A protein surface rich in lysine is awkward to grip: the side chains are long and mobile, and their charged tips prefer water. This site, on a rhodanese-like domain-containing protein from Ignavibacteria, mixes lysines with acidic residues, exposed loop backbone and a few nonpolar side chains. A binder has to make up for the water it displaces from the polar groups.

The target sequence is: METKVGFYTSEGIHNLTSREAFAMCEKGAVLLDIREDYMNLYKRFGVKNEIQIPKSHLEQELHKLPKDKTIIVADASGIFSKEACLLLIKNGFQKVENLAAGIVEWEQDGMPLIFDNKEKLSGSCMCQLKPRNA

The starting binder is an antibody Fv: VH: QVQLVQSGAEVKKPGASVKVSCKASGYTFTRYFIHWVRQAPGQGLEWMGFIIAQYGITKYHQNFKDRVTMTRDTSISTAYMELSRLRSDDTAVYYCARQSNDDDAMGIIEYWGQGTTVTVSS VL: DIVMSQSPSSLSASVGDRVTITCKSSQSLSTILSDNNALAWYQQKPGKSPKLLIYWASKRASGVPDRFSGSGSGTDFTLTISSLQPEDFATYYCQQSALGFTFGQGTKLEIK

In silico complex, binder last:
Amino acid sequence: METKVGFYTSEGIHNLTSREAFAMCEKGAVLLDIREDYMNLYKRFGVKNEIQIPKSHLEQELHKLPKDKTIIVADASGIFSKEACLLLIKNGFQKVENLAAGIVEWEQDGMPLIFDNKEKLSGSCMCQLKPRNA
Amino acid sequence: QVQLVQSGAEVKKPGASVKVSCKASGYTFTRYFIHWVRQAPGQGLEWMGFIIAQYGITKYHQNFKDRVTMTRDTSISTAYMELSRLRSDDTAVYYCARQSNDDDAMGIIEYWGQGTTVTVSS
Amino acid sequence: DIVMSQSPSSLSASVGDRVTITCKSSQSLSTILSDNNALAWYQQKPGKSPKLLIYWASKRASGVPDRFSGSGSGTDFTLTISSLQPEDFATYYCQQSALGFTFGQGTKLEIK
Repeated sequence: METKVGFYTSEGIHNLTSREAFAMCEKGAVLLDIREDYMNLYKRFGVKNEIQIPKSHLEQELHKLPKDKTIIVADASGIFSKEACLLLIKNGFQKVENLAAGIVEWEQDGMPLIFDNKEKLSGSCMCQLKPRNA
Repeated sequence: QVQLVQSGAEVKKPGASVKVSCKASGYTFTRYFIHWVRQAPGQGLEWMGFIIAQYGITKYHQNFKDRVTMTRDTSISTAYMELSRLRSDDTAVYYCARQSNDDDAMGIIEYWGQGTTVTVSS
Repeated sequence: DIVMSQSPSSLSASVGDRVTITCKSSQSLSTILSDNNALAWYQQKPGKSPKLLIYWASKRASGVPDRFSGSGSGTDFTLTISSLQPEDFATYYCQQSALGFTFGQGTKLEIK
């Protein structure tokens, strides 16, 4: 077993720090953002390859995810992304990683962000009220 | 070099169970998924399921879900497939095969065992 | 399940012929952020295990002669043997791994 920074769960899910996740994305890993549409999506992960699929739709959308790449799963704080990692593993995805503390720690650690202006609301709570997908 | 060596041929009666072994060598067993695929005489290849060697997590095709159990013993680098409540149409060659985790071939089934013939007859 | 349909089911050809075998999936094998469709081709000779020829629709496995080529994307895929050799008489299977794992029914290539 190759040793990585972070820790493994009892189900074998490997948790990454923000720095580890960014480094893997620079080498071709895909970041899967599973935040729901009602969450504030104004701040996005500033990585080369990002896919956005809400957790609630993920099981129906698995066929869209590349199996030839490492997938790093992320949400707001890392809670729901662990369940999503297990879902992917049970569906034959071989290299699946969990971003342990989500976008919250990503921002705190100074990792790159992208700001999606079409998701911005003027001065309010930054809550998104429109669906991201139909 | 990667090798998957399977247990020998089995003759079973309807209603019995069969357990086929697949011993791996030439690589780190726990780093790979092992698939089981069968082929009835004169027929095509039929995917049965896989096991994740490191964790023992399995995925079975719906046609076998109620009758198949896939296990492994990491201390001897061996995967097992057990099929219960055998019927005559379970007569087939059963293969184990390894899924690649190489970056330039990730997710493909590339190395196959020699096959185990299971004959179910009264 | 994604159904994989091969055509033809059998085929007779002579050494030196160019042969084409097709494989259709019941839904697209294309994915986001990858040009690699999860489609493989296997060769199987009587009494032997399958041997990987092509993966990701078009990439040759190690040691496979360059007369074997794969093409296609989405739902339509082709295996081509540019100049048939005596050792190429076998059954050929396509296999998808985009959602679960499914084999085509096979194409038997016989000597004419």

Every structure and change in binding here is a model's prediction, not a measurement. Binder residues carry HC or LC for the heavy or light chain, and unprefixed residues are the target's. Numbering runs sequentially along each chain. Each candidate is built on, and compared with, the best design so far, called the parent.

The first candidate carries HC Met106Asp in CDR-H3, where the methionine lies against Asp68, Lys69 and Lys95. Swapping in aspartate is predicted to leave a far weaker binder, with no reliable bound arrangement. The lysines might seem to invite an acid, but a short carboxylate probably gives up nonpolar contact with their stems while being repelled by Asp68.

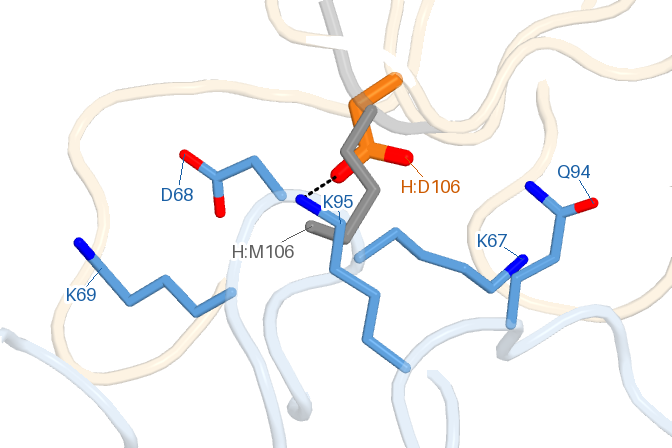
HC Met106Asp beside Asp68, Lys69 and Lys95, with the old side chain gray, the new one orange and target residues blue. Here and below, any dashes link polar atoms that lie close in one sampled model; only those that persist from model to model count as bonds in the text.

LC Leu99Val shortens a CDR-L3 residue that only grazes His63. The mutation is computed to be neutral for binding, so the parent stays. Valine does settle against His63, but this contact seems worth little.

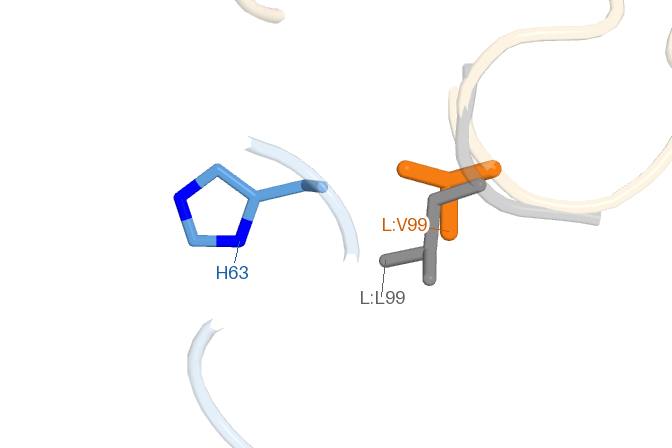
LC Leu99Val next to His63.

The next candidate pairs HC Tyr55Ile with LC Ile32Thr. The CDR-H2 tyrosine rests on Gly12 and hydrogen-bonds to its backbone; the CDR-L1 isoleucine touches Ile51 and Lys64 and shares a main-chain hydrogen bond with the latter. If the binder takes on both, its engagement is expected to be impaired. The modelled complex is too uncertain to read. Threonine may suit nonpolar Ile51 poorly, but either mutation could be responsible.

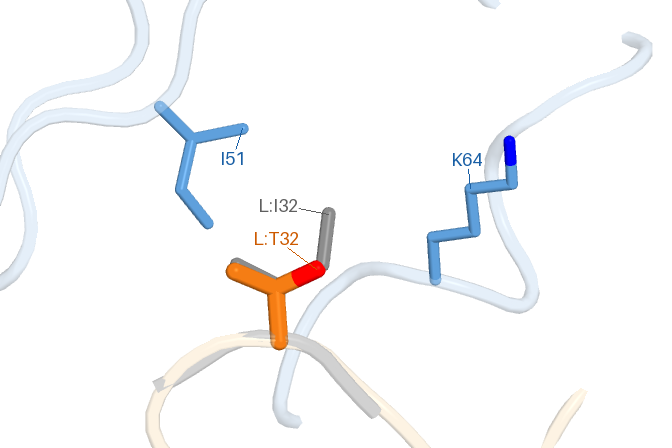
LC Ile32Thr with Ile51 and Lys64.

HC Met106Leu returns to the methionine among Asp68, Lys69 and Lys95. Leucine is predicted to make a stronger binder, and this candidate becomes the parent. The same target residues are touched, so the contacts alone do not explain the gain. Plausibly leucine keeps the nonpolar surface that aspartate lacks, while having less flexibility to lose than methionine.

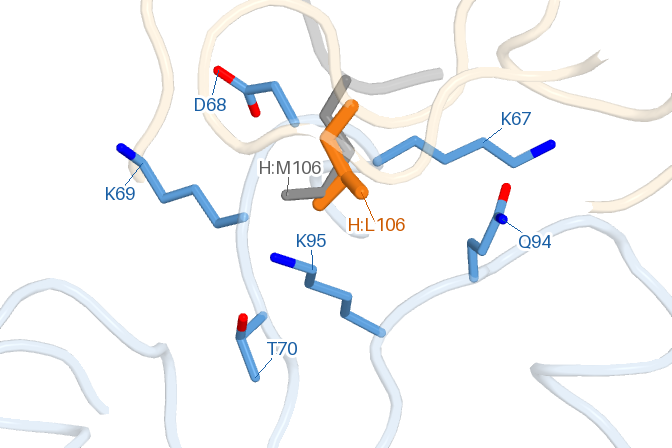
HC Met106Leu amid Asp68, Lys69, Thr70 and Lys95.

HC Tyr55Leu now comes with LC Thr31Trp. In this parent the tyrosine lies against Gly12, and the CDR-L1 threonine against Lys64, Leu65 and Pro66. The pair is modelled as highly favorable for binding, and both are carried forward. Leucine still meets Gly12. Tryptophan keeps the threonine's partners, reaches on to Lys67 and Asp68, and hydrogen-bonds to the Leu65 backbone, although LC Asn36 stops pressing against Asp68. A broad ring with an NH donor seems well suited to this loop, but the two mutations' shares cannot be separated here.

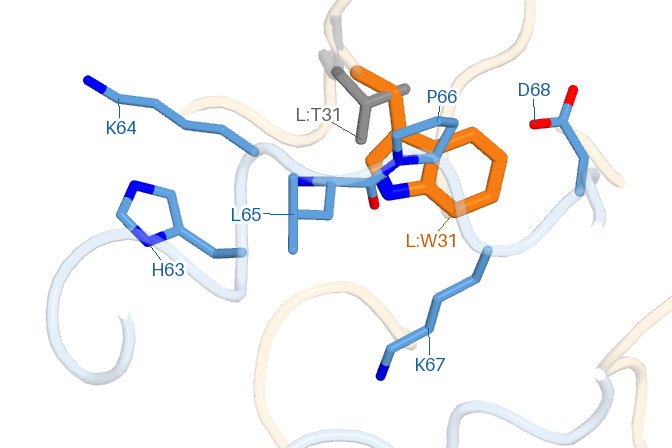
LC Thr31Trp along the stretch from His63 to Asp68.

LC Trp31Tyr alters only that tryptophan, which spans Lys64 to Asp68. With tyrosine in its place, predicted engagement is impaired. The Leu65 hydrogen bond and the Lys64 contact disappear, and HC Leu55 leaves Gly12. This single change suggests that an aromatic ring is not enough: the size of the indole and the placement of its NH probably both count.

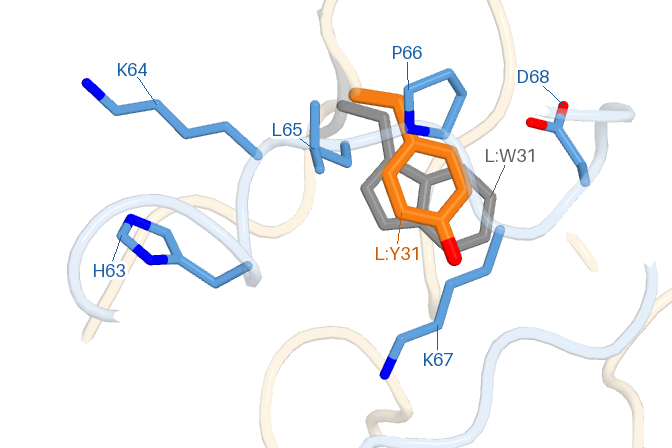
LC Trp31Tyr beside Lys64, Leu65, Pro66, Lys67 and Asp68.

LC Ser34Lys replaces a CDR-L1 serine that hydrogen-bonds to Asp68. The swap is expected to leave a much weaker binder. Lysine finds no lasting partner on the target. Meanwhile LC Leu33 gains contact with Lys69, and LC Asp35 forms a salt bridge to Lys69 but sits near the like-charged Asp68. The lysine is probably too long for the serine's role, and an opposite charge helps little without the geometry to pair it.

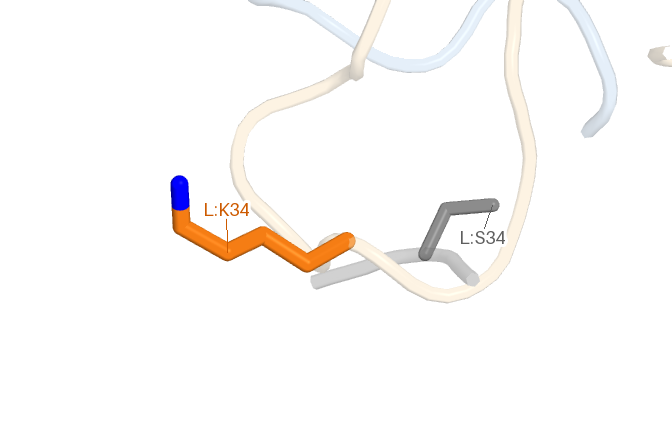
LC Ser34Lys, with the old binder laid onto the new pose and no target residue near enough to draw.

Another candidate combines HC Gln54Lys with LC Trp31Thr. The CDR-H2 glutamine touches Phe7 and hydrogen-bonds to its backbone, while the tryptophan covers Lys64 to Asp68. The combination is computed to be strongly unfavorable for binding. Lysine merely brushes Tyr8 and Gly12, threonine reaches only Lys64 to Pro66, and HC Gln99 loses its bond to the Gly92 backbone. New light-chain contacts with Lys67 and Asp68 apparently cannot compensate. Both mutations remove a bond to target backbone, so both may contribute.

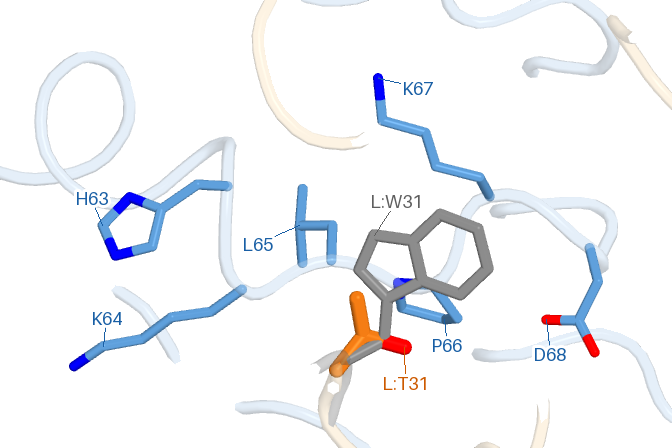
LC Trp31Thr facing target residues His63 to Asp68.

HC Phe33Glu and LC Trp31Asn exchange two aromatics for polar residues. The CDR-H1 phenylalanine lies over Gly92 and Gln94, and the tryptophan along Lys64 to Asp68. If the binder takes on these mutations, its engagement is predicted to be severely impaired. No dependable pose emerges. Stripping broad rings from two separate patches probably costs too much packing, though the loss cannot be divided between them.

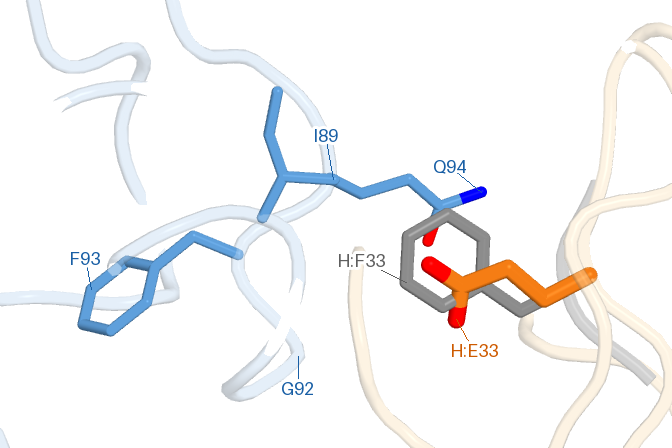
HC Phe33Glu, laid onto the parent's pose, near Ile89, Gly92, Phe93 and Gln94.

HC Tyr32Ser and LC Ala98Trp change residues at the fringe: the CDR-H1 tyrosine skims Gln94, and the CDR-L3 alanine skims Leu62, His63 and Lys67. Together they give a weaker predicted binder. The new tryptophan contacts His63 and Lys64 and bonds to the His63 backbone, and LC Leu99 also meets His63. However, LC Trp31 loses Lys64 and HC Gln99 loses its Gly92 bond. The added bulk may displace better contacts, or the serine may leave its loop less well supported.

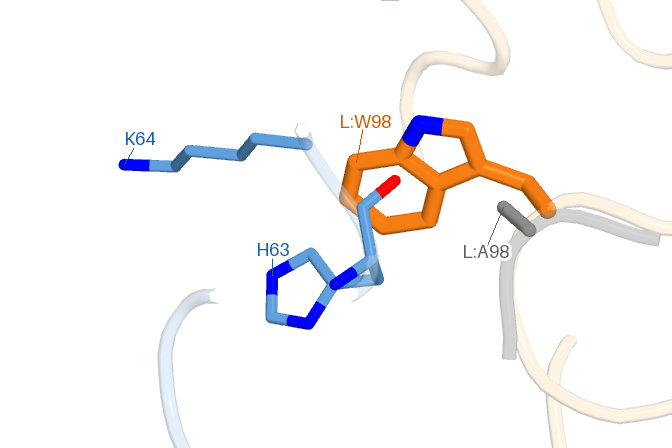
LC Ala98Trp with His63 and Lys64.

HC Ile52Val trims one carbon from a CDR-H2 residue that sits against Ile89. The mutation is favorable for binding in the model and joins the parent. Valine holds on to Ile89, while HC Leu55 now reaches it too and HC Phe33 gains Phe93. The smaller side chain probably lets its neighbours settle closer.

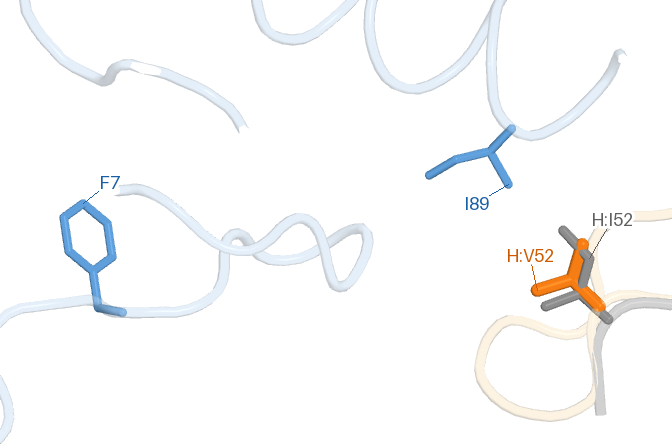
HC Ile52Val near Phe7 and Ile89.

LC Leu33Phe enlarges the CDR-L1 residue resting on the strand residues Val30, Asn49 and Ile51. Engagement is expected to be preserved, and the parent keeps its leucine. Phenylalanine adds Glu50, while LC Ile32 trades packing against Lys64 for Leu65. This patch appears to accept either nonpolar side chain.

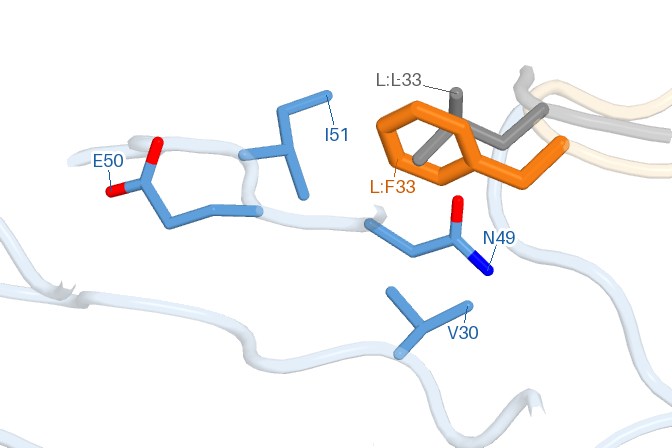
LC Leu33Phe against Val30, Asn49, Glu50 and Ile51.

HC Thr58Arg puts a positive charge in CDR-H2, where threonine scarcely reaches Lys90. Swapping it in is predicted to leave an about equally good binder, and it is not kept. Arginine stays just as marginal, presumably with its charge in solvent, away from the lysine.

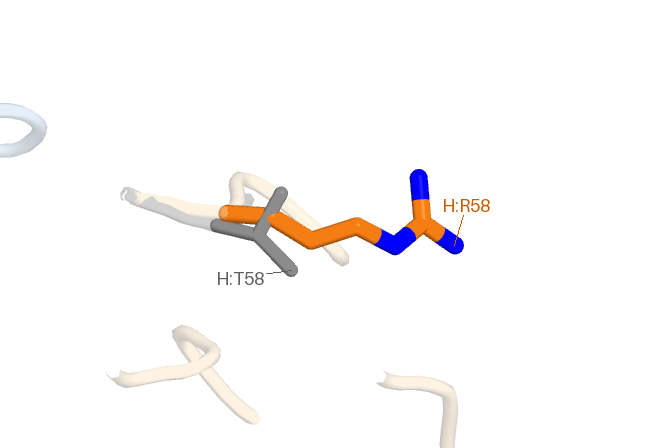
HC Thr58Arg, with no target residue close enough to show.

HC Thr58Tyr places a ring at the same position on the edge of Lys90. This is computed to be neutral for binding, so threonine remains. Tyrosine hardly meets Lys90 either, and HC Leu55 slips off Ile89 at no evident cost. The position seems too peripheral for its chemistry to matter much.

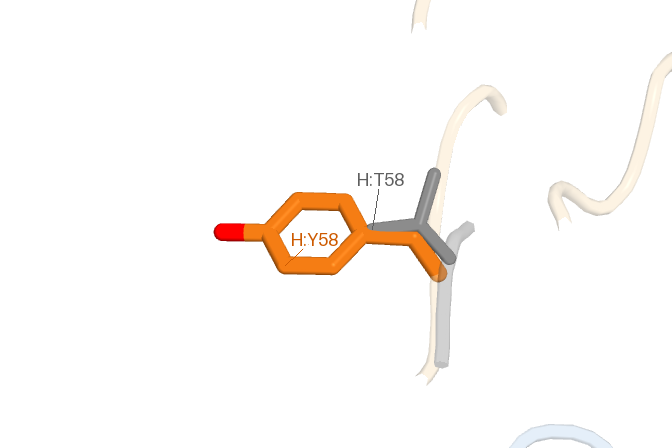
HC Thr58Tyr, with no target residue within drawing range.

HC Asn101Asp is paired with LC Trp31Phe. The CDR-H3 asparagine touches Gln94, and the tryptophan covers Lys64 to Asp68 while bonding to Leu65. If the binder takes on both, its modelled engagement is impaired. Aspartate makes no stable contact, and phenylalanine gives up Lys64, Asp68 and the hydrogen bond. HC Phe33 also loses Gln94, and HC Gln99 its bonds to Gly92 and Gln94, although the HC Gly107 backbone picks up Gln94. The result echoes the tyrosine substitution at LC Trp31, but the disturbance around Gln94 could matter as much.

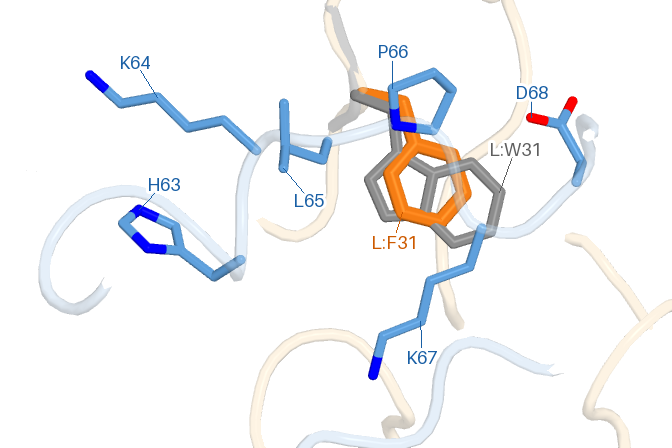
LC Trp31Phe alongside the segment from His63 to Asp68.

The best design overall carries HC Ile52Val, HC Tyr55Leu, HC Met106Leu and LC Thr31Trp. It is predicted to bind far better than the start, with a confidently modelled interface.

Its sequence is: VH: QVQLVQSGAEVKKPGASVKVSCKASGYTFTRYFIHWVRQAPGQGLEWMGFIVAQLGITKYHQNFKDRVTMTRDTSISTAYMELSRLRSDDTAVYYCARQSNDDDALGIIEYWGQGTTVTVSS VL: DIVMSQSPSSLSASVGDRVTITCKSSQSLSWILSDNNALAWYQQKPGKSPKLLIYWASKRASGVPDRFSGSGSGTDFTLTISSLQPEDFATYYCQQSALGFTFGQGTKLEIK

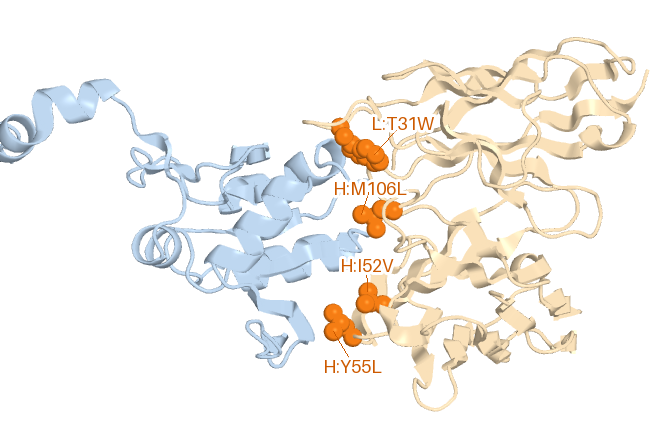
The whole final complex, with the target pale blue, the binder pale orange and the side chains that differ from the start as orange spheres.

The predictions favor a binder that covers this charged surface with fitted nonpolar side chains and well-placed hydrogen bonds. On the light chain, that means LC Trp31 lying along Lys64 to Asp68 and bonding to backbone, nonpolar residues at LC 32 and LC 33 over Ile51, and the short donors LC Ser34 and LC Asn36 at Asp68. On the heavy chain, they favor leucine at HC 106 against Lys69 and Lys95, and compact valine at HC 52 beside HC Leu55 on Ile89. The best design also keeps HC Phe33 and HC Gln99 on the loop from Gly92 to Gln94, and a salt bridge from HC Asp103 to Lys95.

Changes at HC 58 and LC 99 offer little predicted benefit. The predictions argue against shrinking LC Trp31 and, less certainly, against crowding it from LC 98. They strongly disfavor aspartate at HC 106 and lysine at LC 34, even though an opposite charge lies near each.